# Shaping a nanobody against a phage envelope protein

A tryptophan on a strand, in the company of tyrosines, histidines and methionines, marks the site considered here on a phage envelope protein from bacteria. The binder is a 121-residue nanobody. Every structure and every effect on binding below is a computer prediction, not a measurement.

Target sequence: MFTLQQIDELHARLGKAKTLALYVRSLHAIGVEHYESYVADGHSEYFGKDGYTIVSPPVHNPLVIADVSQPESFLQHLRRHELGETGYMDMSRGLAESGIEKWSVDAVGMTMTFYDMAGNAMLVNEIS

Starting nanobody: QVQLVETGGGLVQPGGSLRLSCAASGFTFSDYTMGWARQVPGKGLEWVSYIYPTGRTFYQDSVKGRFTISRDNAKSTVYLQMNSLKPEDTAVYYCATDDYPYGGFGTDDSWGQGTQVTVSS

Numbering runs sequentially along each chain and follows no antibody scheme. Each variant is built on and compared with the template, the best design so far.

## p.Asp31Pro/p.Tyr52Phe

The starting nanobody has no reliable placement on the target. What do proline in CDR1 and phenylalanine in CDR2 do?

Prediction: The variant is expected to bind more weakly. Its placement is also uncertain, leaving no contacts to explain why.

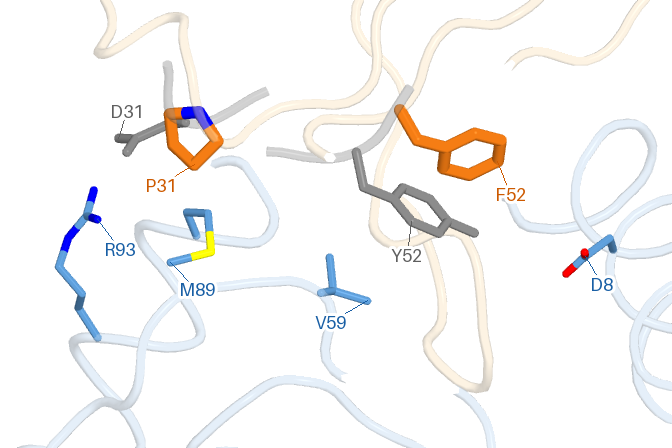
The p.Asp31Pro/p.Tyr52Phe swaps, old side chains gray and new ones orange, with target Asp8, Val59, Met89 and Arg93 in blue. Here and below, any dashes link polar atoms that lie close in one sampled model; only those that persist from model to model count as bonds in the text.

## p.Tyr100Asn/p.Pro101Gly

CDR3's Tyr100 and Pro101 have no dependable contacts. What if both become smaller?

Prediction: Modelled binding is tighter, and this becomes the template. A defined pose emerges, with both residues brushing target Tyr88 and Gly101 also grazing target His11 and Gly15. Added flexibility may let the loop settle, though neither swap is tested alone.

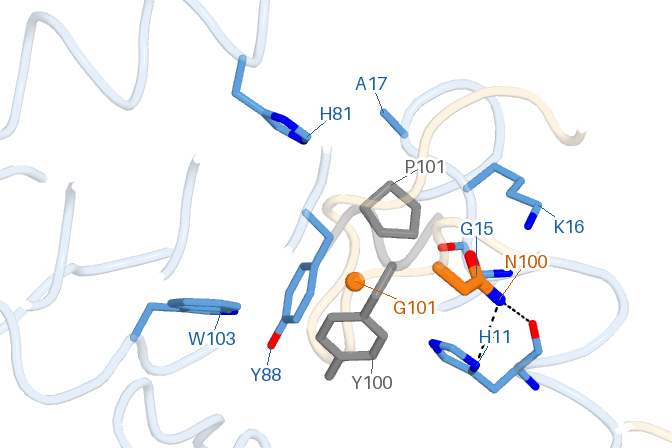
The p.Tyr100Asn/p.Pro101Gly swaps near target His11, Gly15 and Tyr88.

## p.Tyr50Trp/p.Gly104Ser

CDR2's Tyr50 rests on target Ala12, while CDR3's Gly104 skims target Gly15 to Ala17, Leu20 and Tyr35. What follows from enlarging both?

Prediction: The nanobody is predicted to bind more weakly. Trp50 reaches target Asp8 and Ala12, and Ser104 grazes target Lys16, Ala17 and His81. The pose shifts, perhaps through crowding, and binder Gly103 loses its backbone hydrogen bonds to target Tyr35 and Trp103.

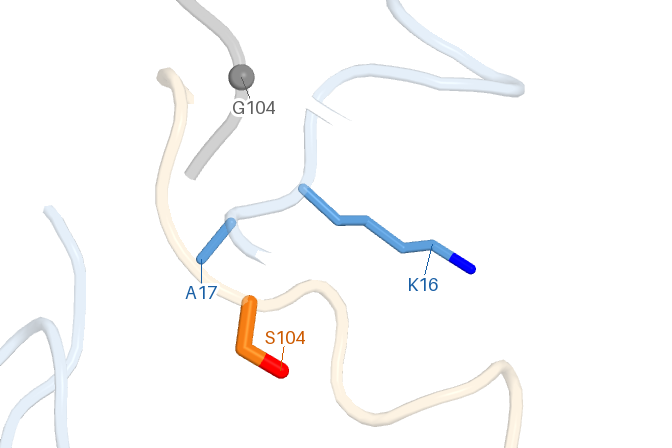
The p.Gly104Ser swap near target Lys16 and Ala17, with the old binder laid onto the new pose.

## p.Arg56Ile/p.Asp98Asn

CDR2's Arg56 forms a salt bridge with target Asp8 and leans on target Pro57. CDR3's Asp98 just reaches target Lys16. What if both charges go?

Prediction: Tighter binding is computed, and both swaps carry forward. Ile56 stays against target Pro57, and Asn98 brushes target Ala12. Binder Thr54 and Tyr59 gain hydrogen bonds to target Pro58 and Gln5 respectively, and binder Tyr102 meets target Ile7. Isoleucine plausibly suits the nonpolar proline ring, but either swap could be responsible.

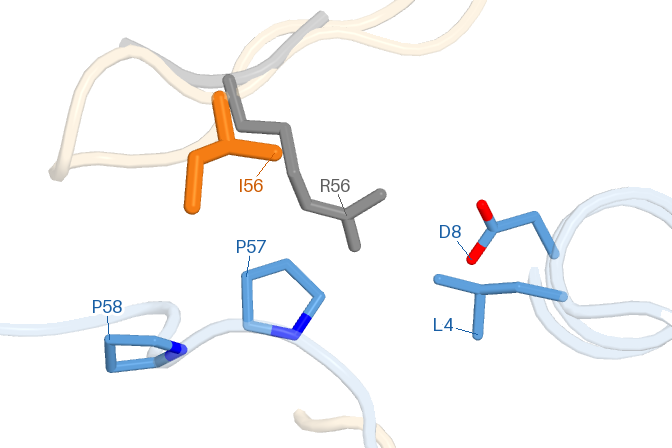
The p.Arg56Ile swap beside target Asp8 and Pro57.

## p.Thr54Val

CDR2's Thr54 hydrogen-bonds to the backbone of target Pro58 and lies against target Val59 and His60. Does its hydroxyl matter?

Prediction: Expected binding is about the same, so the template stays. Val54 contacts target Val59 to Asn61 and bonds backbone to backbone with Val59, suggesting that a similar shape is enough.

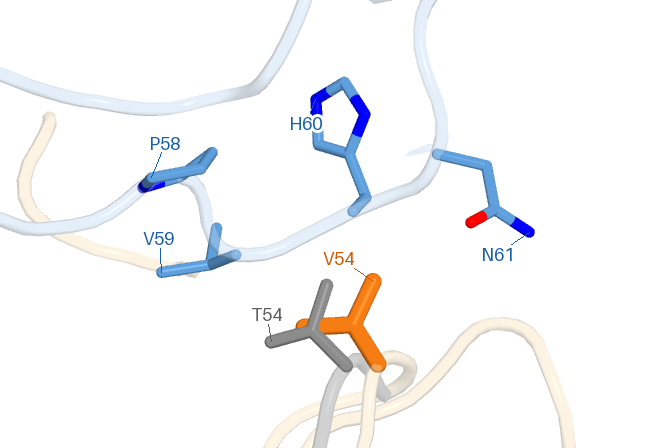
The p.Thr54Val swap along target Pro58 to Asn61.

## p.Tyr52Trp/p.Gly103Thr

CDR2's Tyr52 touches target Val59, and the backbone of CDR3's Gly103 bonds to target Tyr35 and Trp103. How do larger residues fare?

Prediction: The variant is predicted to bind far more weakly and can no longer be placed reliably. Threonine may block the loop's approach to the target strands, or tryptophan may not fit.

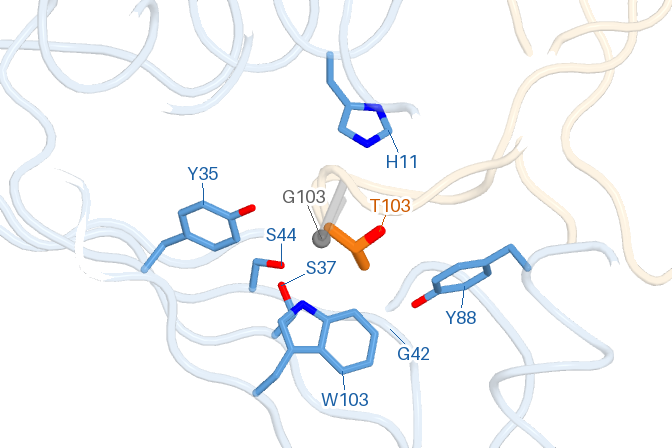
The p.Gly103Thr swap near target Tyr35, Ser44 and Trp103.

## p.Tyr59Lys/p.Gly104Arg

Through their backbones, CDR2's Tyr59 bonds to target Gln5 and CDR3's Gly104 to target Ala17. What do two positive charges bring?

Prediction: Computed binding weakens. Lys59 keeps its bond, while Arg104 bonds to target His11 and presses on target Tyr88 and Trp103. Despite gains elsewhere, binder Tyr102 loses target Ile7 and Tyr23, and binder Gly103 its bond to target Trp103. Arginine may be displacing its neighbours.

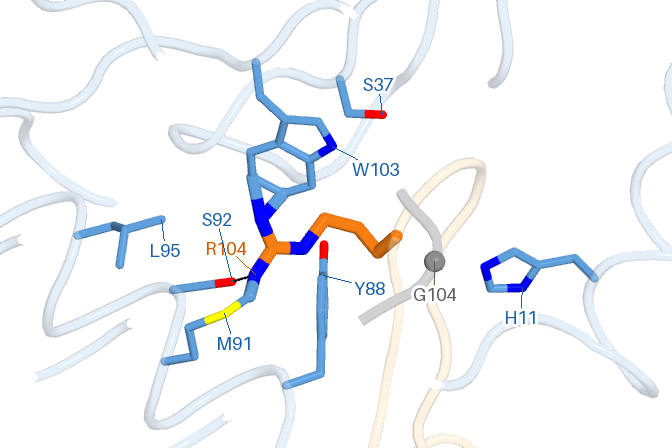
The p.Gly104Arg swap among target His11, Tyr88 and Trp103.

## p.Thr33Leu

CDR1's Thr33 makes no lasting target contact. What happens with leucine there?

Prediction: Much weaker binding is expected. Leu33 finds no steady partner either, binder Asn100 leaves target His11, and binder Asp31 moves away from the like-charged target Asp90. The effect is probably indirect, through loop shape.

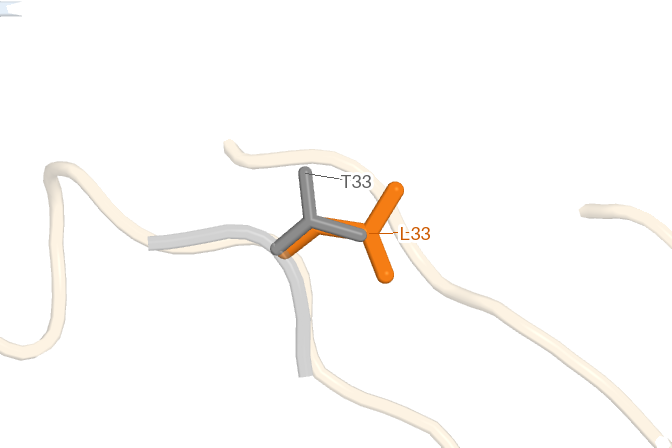
The p.Thr33Leu swap, with no target residue close enough to draw.

## p.Tyr59Thr/p.Gly106Leu

CDR2's Tyr59 bonds to target Gln5, and CDR3's Gly106 pairs with the backbones of target Gly15 and Ala17. What if one shrinks and the other grows?

Prediction: This pair is modelled to bind far more weakly. Those bonds survive, and Leu106 adds packing against target His11, Gly15, Lys16 and Tyr88. However, binder Phe58 loses target Gln5 and Glu9, so the local gains may come at CDR2's expense.

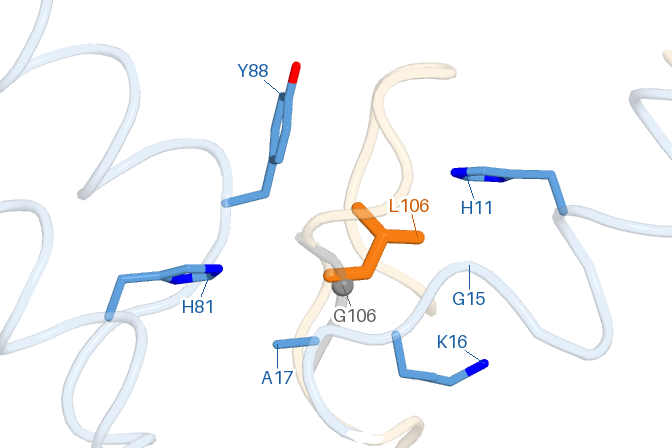
The p.Gly106Leu swap near target His11, Gly15, Lys16 and Tyr88.

## p.Gly55Asp

CDR2's Gly55 has no consistent target partner. Does an acidic side chain change anything?

Prediction: Computed binding hardly moves, and the template is kept. Asp55 also stays clear of the target, which probably explains the tolerance.

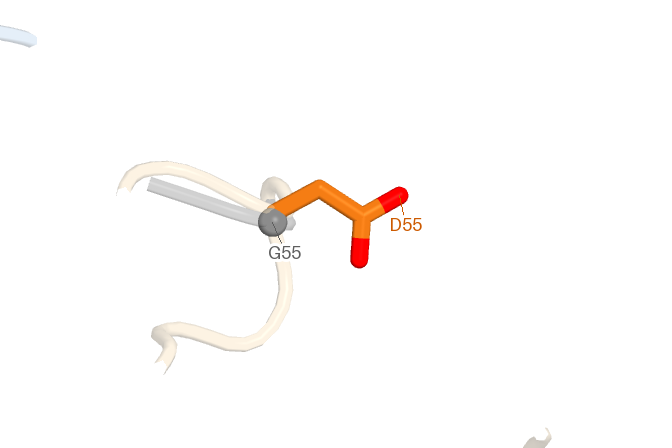
The p.Gly55Asp swap, with no target residue within drawing range.

## p.Thr54Asp/p.Gly104Met

CDR2's Thr54 lies along target Pro58 to His60, and CDR3's Gly104 bonds to target Ala17. How do aspartate and methionine compare?

Prediction: Predicted binding is much weaker, with no trustworthy pose. A charge against target Val59 or bulk within CDR3 could be the cause.

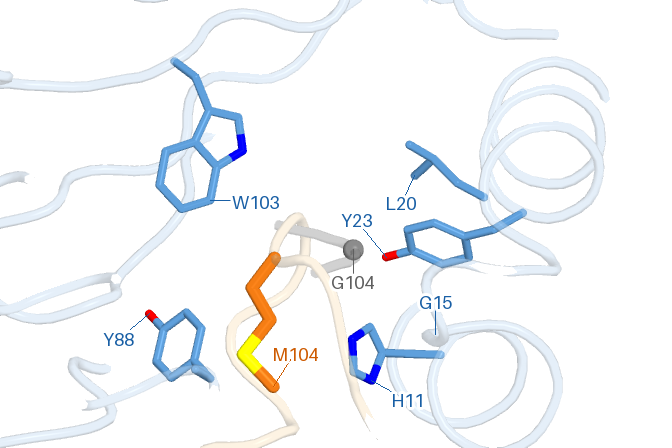
The p.Gly104Met swap near target His11, Leu20, Tyr23 and Trp103.

## p.Tyr52Ile

CDR2's Tyr52 sits against target Val59. What if a branched side chain replaces its ring?

Prediction: The nanobody is expected to bind far more weakly. Ile52 still touches target Val59, but binder Trp47 loses its hold on target Ala12, and binder Tyr50 its bond to target Asp8. The ring may help position these neighbours against the helix.

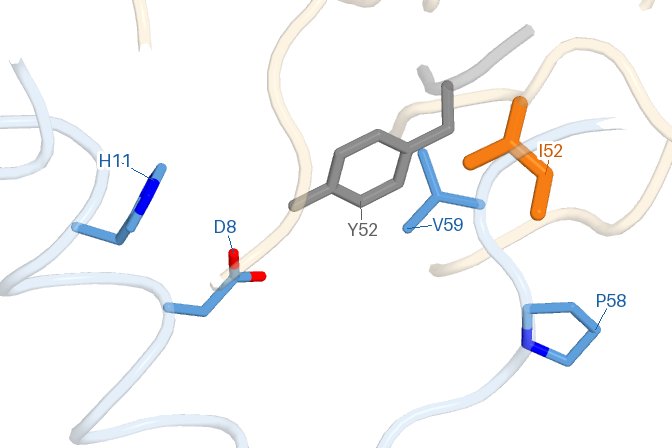
The p.Tyr52Ile swap near target Asp8, His11 and Val59.

## p.Phe58Tyr/p.Gly104Ala

CDR2's Phe58 covers target Gln5, Asp8 and Glu9, while CDR3's Gly104 bonds to target Ala17. What do an extra hydroxyl and methyl do?

Prediction: Modelled binding is essentially unchanged, and neither swap is kept. Tyr58 retains target Asp8 and Glu9, and Ala104 meets target Gly15 and Tyr23. Gains, including a bond from binder Asn98 to target Lys16, may offset losses at binder Tyr102 and Gly103.

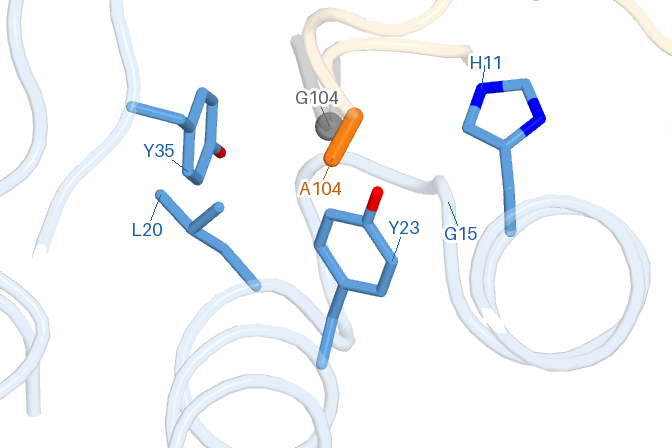
The p.Gly104Ala swap beside target Gly15 and Tyr23.

## p.Thr107Ala

CDR3's Thr107 grazes target Lys16, His81, Thr86 and Gly87. What comes of trimming it?

Prediction: The variant is predicted to bind more tightly and becomes the template. Ala107 grazes the same residues, while binder Asn98 bonds to target Lys16 and binder Asp99 meets target Gly87. Binder Phe105 trades target Tyr88 and Trp103 for target Ala17, which loses its bond to binder Gly104. The smaller side chain seems to let CDR3 reseat.

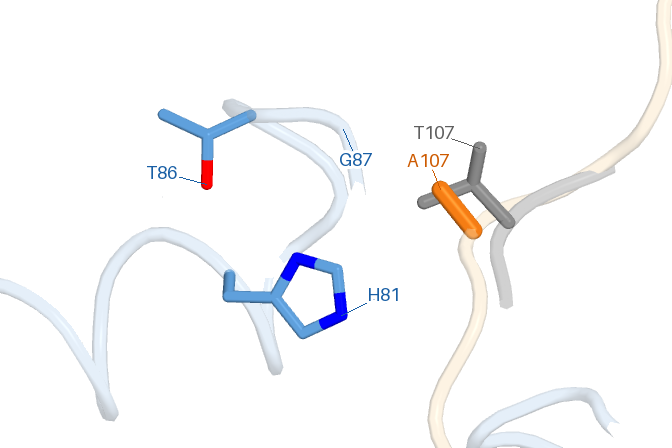
The p.Thr107Ala swap near target His81, Thr86 and Gly87.

## p.Ala107Ile

CDR3's Ala107 only skims those same target residues. How does isoleucine compare?

Prediction: Weaker binding is computed. Ile107 presses on target Gly87, and binder Phe105 returns to target Tyr88 and Trp103, leaving target Ala17, Leu20 and Glu82. Isoleucine and threonine both branch near the backbone, which may hinder the seating that alanine allows.

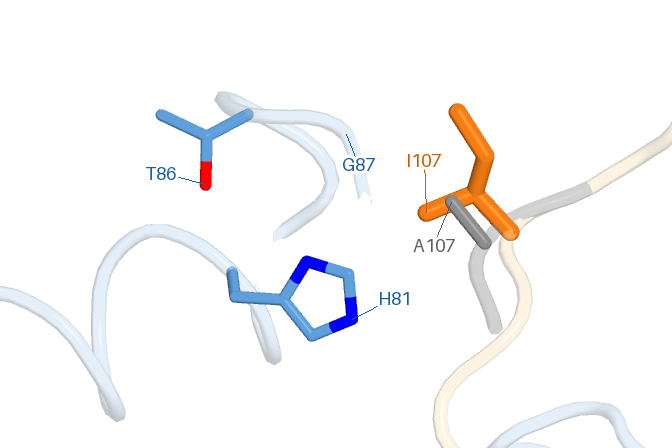
The p.Ala107Ile swap near target His81, Thr86 and Gly87.

## What does this target want from a binder?

The best design carries p.Arg56Ile/p.Asp98Asn/p.Tyr100Asn/p.Pro101Gly/p.Thr107Ala. It has a confidently modelled interface and is predicted to bind far more tightly than the start.

Final sequence: QVQLVETGGGLVQPGGSLRLSCAASGFTFSDYTMGWARQVPGKGLEWVSYIYPTGITFYQDSVKGRFTISRDNAKSTVYLQMNSLKPEDTAVYYCATNDNGYGGFGADDSWGQGTQVTVSS

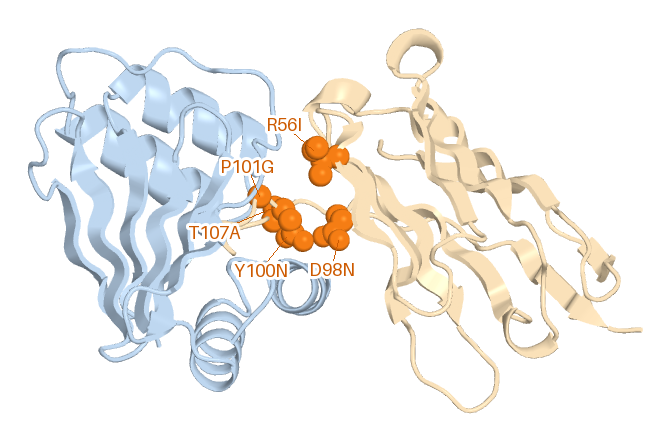
The final complex, target pale blue and binder pale orange, with side chains that differ from the start as orange spheres.

The predictions favor a CDR3 with two aromatic anchors set among small residues. Binder Tyr102 lies against target Leu4, His11, Tyr46 and Val59 and hydrogen-bonds to target Asp8. Binder Phe105 nestles among target Leu20, Leu78, Met91 and Met112. Binder Gly103 and Gly106 supply backbone hydrogen bonds, and alanine fares best of the three residues tried at 107. On the polar side, binder Asn98, Asn100 and Asp109 engage target Lys16, while binder Asp108 and Asp31 form salt bridges with target Lys18 and Arg93 respectively.

In and around CDR2, the favored design sets aromatic Trp47, Tyr50 and Phe58 against the target helix from Gln5 to Ala12. Uncharged binder Tyr52, Thr54 and Ile56 follow the target loop from Pro57 to His60. Valine at binder position 54 and aspartate at 55 are tolerated.

The predictions argue against leucine at binder position 33 and isoleucine at 52 or 107. They also disfavor anything larger than alanine at 103, 104 and 106, although that evidence comes only from paired swaps.